The target is an AlpA family phage regulatory protein from Gammaproteobacteria, or possibly one domain of it: MSDTAKRAIPETGFLRLTDVLQFIPISRSTWWLWVANGKAPAPIKLGPKTTAWKAEEISAFIEELSNRGKL

The starting design is a 91-residue minibinder: SIEALRKKLQSLSPEEAQKFIFSIVDEVLNRYDSPEARRLKRVLKAAFDEAEDQGDDDEATKDIAFAGALALGRIVSDEEEIDKVIRKVSQ

Computed backbone of the complex, before any changes:
């Protein structure tokens, strides 16, 4: 059983890229491609060099991906 | 073409690749100012900044540049136009 089974997405708050990729197991380059194409949630800057995503938006996106991937 | 862009990026150091992809996006914006290209520029800056903040290695930097090239192919679907931009930036 993987460590991801122990960790749930928080209902609110922010996720850094490494946190996002634990819930959406794709490469960093694929993630940035999806963001750049408008296919994934836009990031928020928490500081000059700090990028994060709202947990609610990641949860909604996972639900959206789940619906798209059914076939 | 996107393959030409990808081959150029592959030949560059990580720092050169970062500068090159921004030059490419800037030239696209100069030719075709669009919300999609503006978003790509913002996303690339965020991606490179995050990689630096996380202490990611040189391969991560080049992976981001390659992702930028692929995204650009979706924004500028005409391969001849991409080749014109590459030639302009590479002069």
């Amino acid at each position: 059983m993987s460590d991801t089974a122990k960790r749930a997405i928080p209902e609110t708050g922010f996720l850094r890229l490494t946190d996002v990729l634990q819930f959406i197991p794709i490469s960093r380059s694929t993630w940035w491609l999806w963001v750049a194409n408008g296919k994934a949630p836009a990031p928020i800057k928490l500081g000059p060099k700090t990028t994060a995503w709202k947990a609610e938006e990641i949860s909604a996106f996972i639900e959206e991906l789940s619906n798209r991937g059914k076939l | 073409s996107i393959e030409a862009l990808r081959k150029k990026l592959q030949s560059l150091s990580p720092e050169e690749a970062q500068k090159f992809i921004f030059s490419i996006v800037d030239e696209v914006l100069n030719r075709y100012d669009s919300p999609e290209a503006r978003r790509l520029k913002r996303v690339l800056k965020a991606a490179f900044d995050e990689a630096e903040d996380q202490g990611d290695d040189d391969e991560a930097t080049k992976d981001i540049a390659f992702a930028g090239a692929l995204a650009l192919g979706r924004i500028v679907s005409d391969e001849e136009e991409i080749d014109k931009v590459i030639r302009k930036v590479s002069q």

The site centers on a target helix carrying Arg28, Ser29, Trp32, Leu33, Val35 and Ala36, with Arg16, Leu17 and Lys49 nearby. The binder's third and fourth helices lie against it. Every structure and outcome here is computed, and none is measured. Each variant is built on, and compared with, the best design so far, called the incumbent.

The first variant combines Lys19Arg and Asp56Leu. Binder Lys19, in the second helix, has no stable contact with the target, while Asp56, in a loop, forms a salt bridge with target Arg28. This variant should bind more tightly than the starting design, and it becomes the incumbent. Neither new side chain holds a lasting contact in this model, so the contacts do not explain the gain, though the salt bridge appears dispensable.

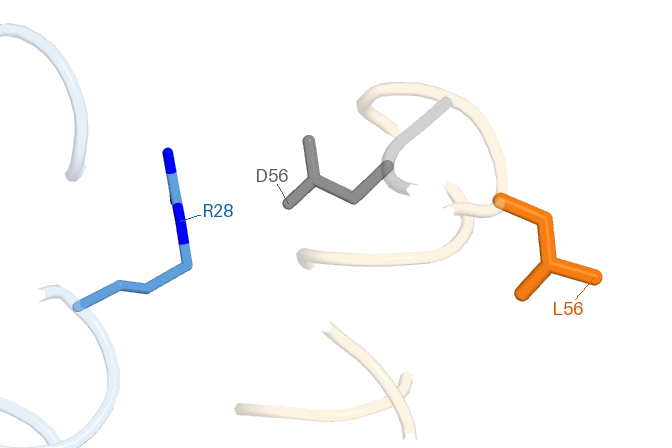
Asp56Leu near target Arg28, with the old side chain in gray, the new one in orange and target residues in blue. The close-ups each come from a single predicted structure, whose polar contacts are dashed; the description keeps to bonds found in a majority of the models.

Next come Asp53Glu and Ile64Leu. Binder Asp53, in the third helix, pairs with target Arg16 and rests against Lys49; Ile64, in the fourth, only grazes Trp32. Together they presumably make the binder superior to the incumbent, and both are kept. Glu53 retains the Arg16 salt bridge but leaves Lys49, while Leu64 settles against Ser29 and Trp32. Leucine branches farther from the backbone than isoleucine and may fit the indole ring better, although either mutation could be responsible.

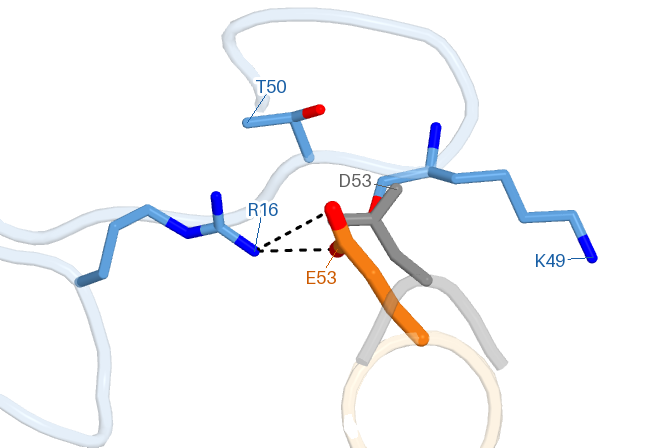
Asp53Glu with target Arg16, Lys49 and Thr50.

Glu52Lys reverses a charge in the binder's third helix, where the glutamate forms a salt bridge with target Lys49. In terms of predicted binding, this is a step backward, and Glu52 stays. The lysine finds no regular partner. The likely cost is trading an attractive pair for a positive charge beside an already basic patch.

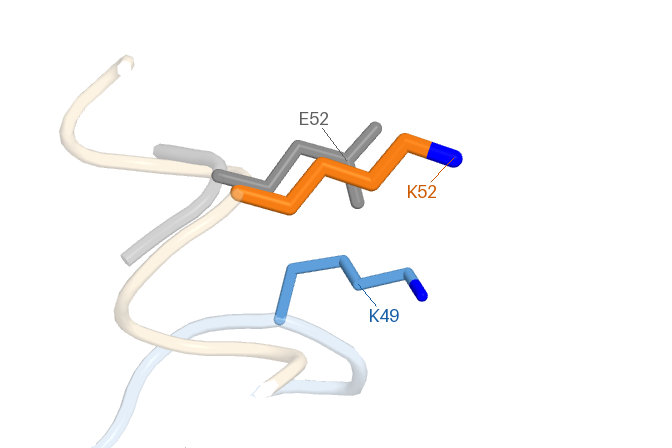
Glu52Lys with target Lys49.

Ala67Val enlarges a residue in the binder's fourth helix that makes only glancing contact with target Ser29 and Leu33. The computed verdict is favorable, and the mutation joins the incumbent. Val67 nestles against Ser29, Trp32 and Leu33. Its extra methyl groups probably fill space that alanine left open, burying more nonpolar surface. Because this mutation comes alone, the credit is its own.

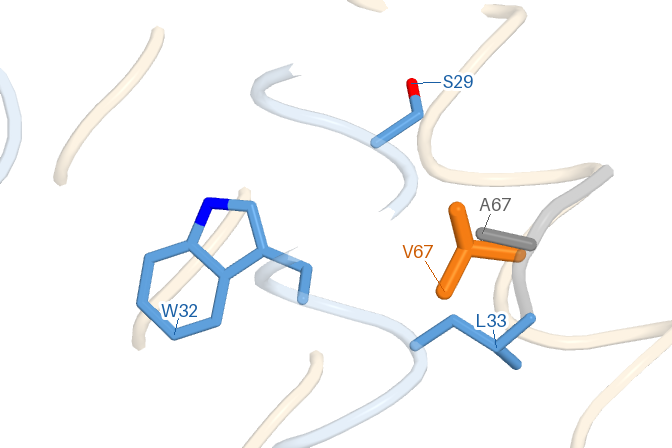
Ala67Val with target Ser29, Trp32 and Leu33.

The next variant pairs Val43Ile with Asp63Glu. Binder Val43, in the third helix, sits against target Trp32, Val35 and Ala36, and Asp63, in the fourth, brushes Ser29. It should bind about as well as the incumbent, which stays. Ile43 keeps the valine's partners and reaches target Pro43, Glu63 hydrogen-bonds to Ser29, and binder Arg39 gains a hydrogen bond to the backbone of target Val35. Added contacts need not add up to a better design.

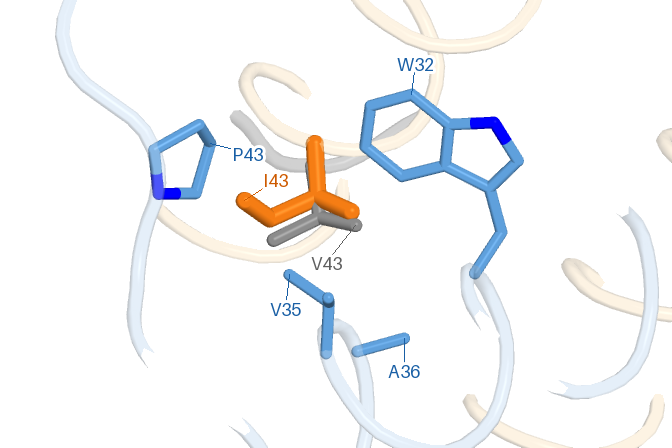
Val43Ile with target Trp32, Val35, Ala36 and Pro43.

Val43Ile is then tried alone, replacing the same valine against target Trp32, Val35 and Ala36. It presumably leaves the binder on par with the incumbent and is not adopted. The Pro43 contact and the Arg39 hydrogen bond both reappear. Valine probably covers the useful part of this patch already, and the comparison suggests that Asp63Glu contributes little either.

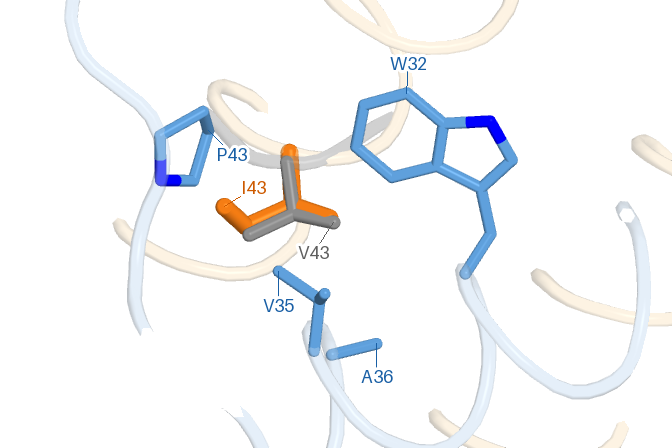
Val43Ile alone, with target Trp32, Val35, Ala36 and Pro43.

Now Val43Ile comes with Gln54Glu, at a third-helix binder position that lightly touches target Arg16 and Thr18. Predicted binding neither gains nor loses, so the incumbent remains. Glu54 forms a salt bridge with Arg16, while Ile43 keeps the valine's partners without reaching Pro43. Among other shifts, binder Glu50 meets target Thr51 and binder Ala46 leaves Trp32. With binder Glu53 already paired to Arg16, another acid may have little to offer.

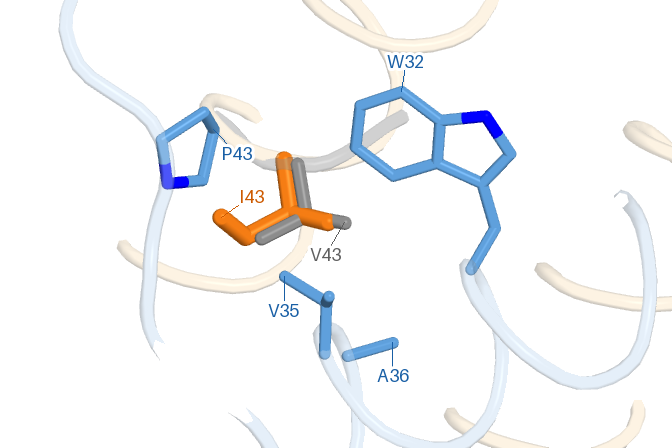
Val43Ile from the variant with Gln54Glu, beside target Trp32, Val35, Ala36 and Pro43.

Another variant joins Val43Ile to Glu59Arg, in the binder's fourth helix, where the glutamate has no lasting target contact. The modelled verdict is neutral, and neither is kept. Ile43 again reaches target Pro43, and Arg59 stays unengaged. Unlike position 52, this position has no salt bridge to the target to lose, which may be why it tolerates a charge reversal.

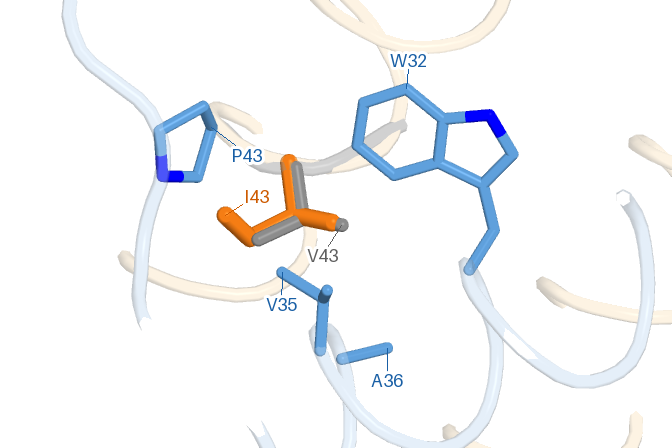
Val43Ile from the variant with Glu59Arg, beside target Trp32, Val35, Ala36 and Pro43.

Asn30Arg and Glu80Ser alter the binder's second and fifth helices, at residues with no stable hold on the target. The variant should bind about as well as the incumbent, which is retained. Neither replacement engages the target, so the interface probably feels little of the added positive charge.

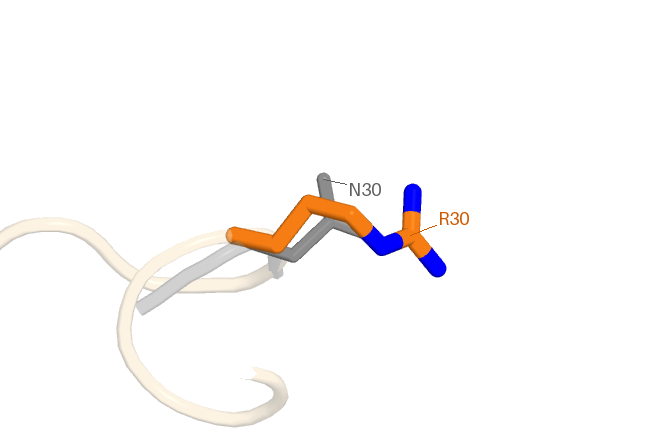
Asn30Arg, with no target residue close enough to draw.

Val85Ile changes another fifth-helix residue that makes no regular target contact. It presumably leaves binding on par with the incumbent and is set aside. Ile85 also stays clear of the target. Binder Arg39 picks up contacts with target Gly38 and the backbone of Asn37, perhaps just because this long side chain can settle in several ways.

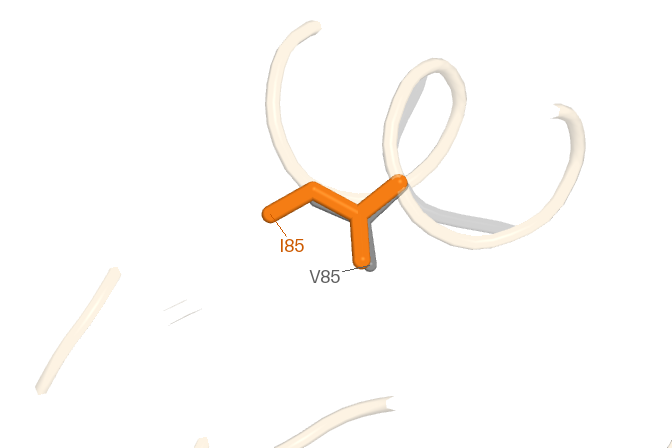
Val85Ile, with no target residue near enough to show.

Glu50Met replaces a third-helix glutamate that, in the incumbent, lies against target Leu17 and Trp32. For predicted binding this is a large step backward, and Glu50 stays. Met50 keeps those partners and adds target Thr51 and Trp53, while binder Ala46 loses Trp32. The contacts alone do not explain so large a drop. Possibly the position needs a polar tip, or methionine reaches inward and unsettles its neighbors.

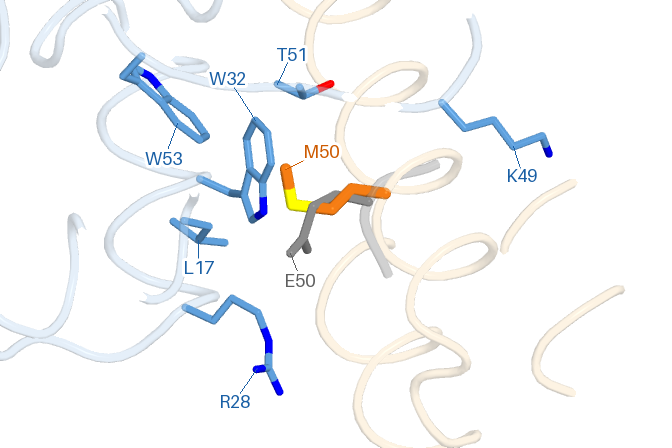
Glu50Met with target Leu17, Arg28, Trp32, Lys49, Thr51 and Trp53.

Gln54Trp and Asp63Val replace binder residues that skim the target, the former at Arg16 and Thr18 and the latter at Ser29. The computed verdict is strongly unfavorable, and both are discarded. The model no longer places the binder with confidence, so there are no new contacts to read. Tryptophan may be too bulky here, or valine may suit the helix and the nearby serine poorly; the pair cannot tell us which.

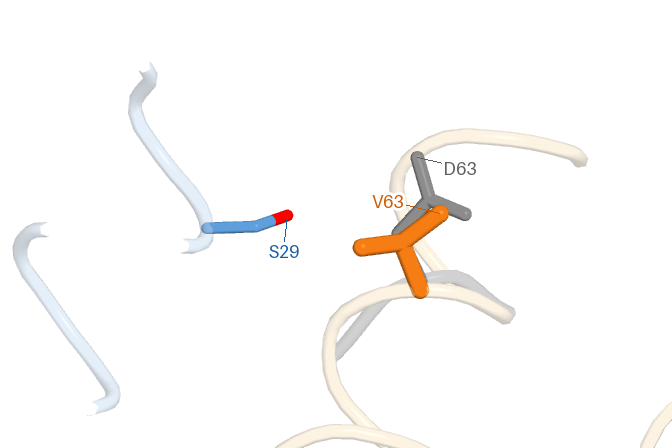
Asp63Val with target Ser29, the variant laid onto the earlier design's pose.

The next pair is Ala47Tyr and Arg74Ile. Binder Ala47, in the third helix, lies against target Trp32; Arg74, in the fourth, rests on Asn37, close to the like charge of Lys39. This variant should bind far less tightly than the incumbent and is dropped. No reliable binding arrangement emerges. Tyrosine plausibly cannot fit where a methyl group meets Trp32, though losing the Asn37 contact could also matter.

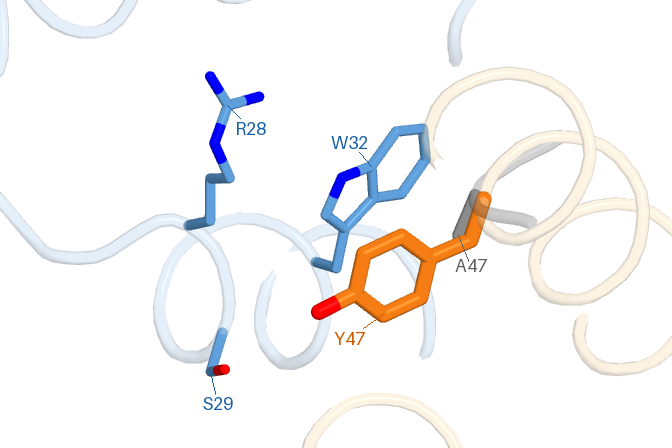
Ala47Tyr with target Arg28, Ser29 and Trp32.

Val43Ala and Ala71Asp come next. Binder Val43 covers target Trp32, Val35 and Ala36, while Ala71, in the fourth helix, just reaches Leu33, Ala36 and Asn37. They presumably make the binder far inferior to the incumbent, and neither is kept. The binder's placement is too uncertain to interpret. Alanine would remove nonpolar packing, and aspartate would press a charge against a largely hydrophobic surface; either might be enough.

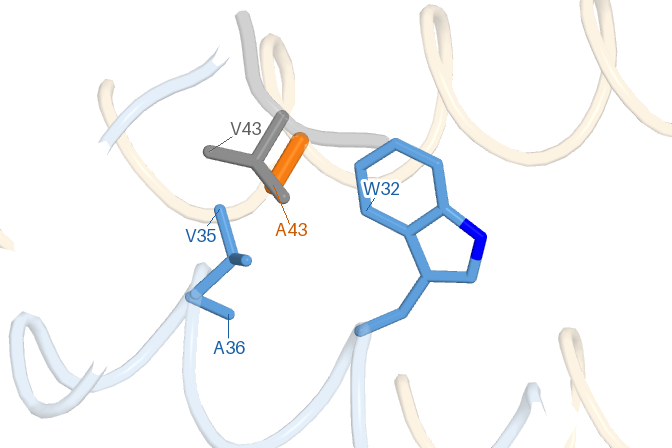
Val43Ala with target Trp32, Val35 and Ala36.

Ala47Tyr returns with Gln54Ser, replacing the binder alanine against target Trp32 and the glutamine that grazes Arg16 and Thr18. In predicted binding, this is a large step backward, so the incumbent stands. Again the model finds no trustworthy pose. Tyr47 is common to two such results, making crowding at Trp32 the leading suspect, although it is never tested alone.

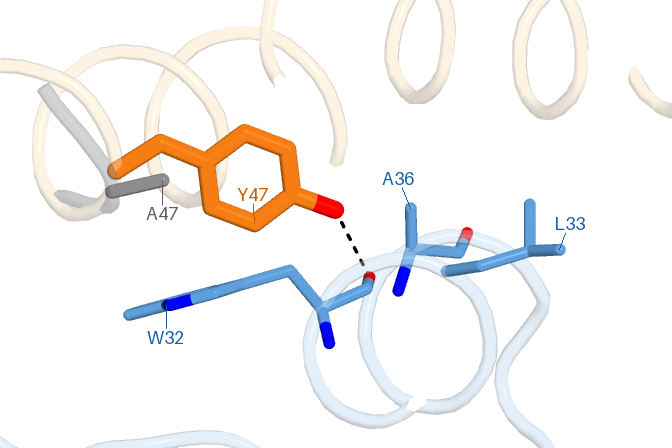
Ala47Tyr with target Trp32, Leu33 and Ala36.

Asp49Glu and Glu50Gln change neighbors in the binder's third helix. Asp49 leans on target Lys49 and forms a salt bridge with it, and Glu50 lies against Leu17 and Trp32. The predicted verdict is neutral, and the incumbent is unchanged. Glu49 pairs with target Lys45 instead, and Gln50 keeps the glutamate's packing. Binder Glu52 loses its salt bridge, while Glu53 gains contact with target Lys49 and a hydrogen bond to the Thr50 backbone. These exchanges may cancel out. Set beside methionine, glutamine suggests that polarity matters more than charge at position 50.

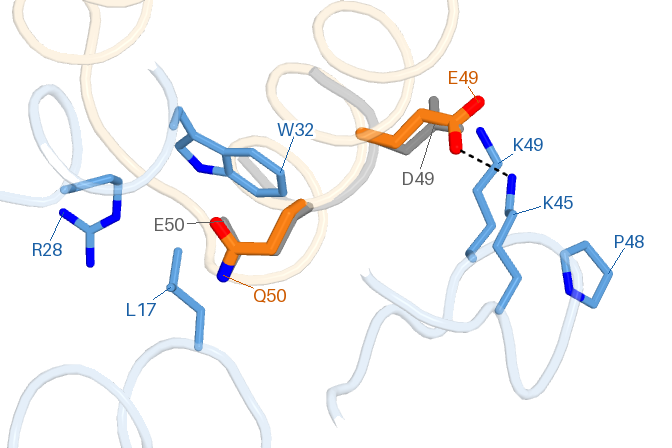
Glu50Gln and Asp49Glu with target Leu17, Arg28, Trp32, Lys45, Pro48 and Lys49.

The best design overall carries Lys19Arg, Asp53Glu, Asp56Leu, Ile64Leu and Ala67Val. It is predicted to bind far better than the start, with a confidently modelled interface in which Leu56 now rests against target Arg28.

Its sequence is: SIEALRKKLQSLSPEEAQRFIFSIVDEVLNRYDSPEARRLKRVLKAAFDEAEEQGLDDEATKDLAFVGALALGRIVSDEEEIDKVIRKVSQ

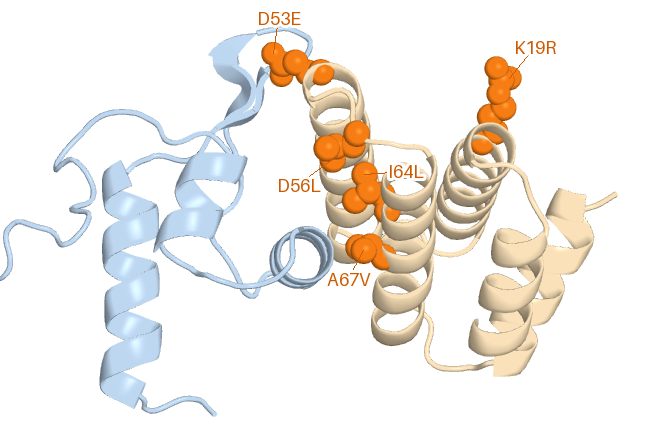
The final complex, with the target in pale blue, the binder in pale orange and side chains that differ from the start as orange spheres.

For this target, the predictions favor a snug nonpolar surface around Trp32 and Leu33, formed by binder Val43, Ala46, Ala47, Leu64, Val67 and Leu70. Valine is preferred to alanine at 67, and valine or isoleucine serves at 43. Alongside, they favor acidic side chains at binder positions 49, 52 and 53, facing target Lys49 and Arg16, and a polar glutamate or glutamine at 50. Binder Arg39 and Arg74 line the edge near target Ala36 and Asn37, though their individual worth is untested.

The predictions argue most directly against lysine at binder position 52 and methionine at 50. With less certainty, since these mutations come in pairs, they also discourage a large ring at 47 or 54, valine at 63, a smaller side chain at 43 and a charge at 71.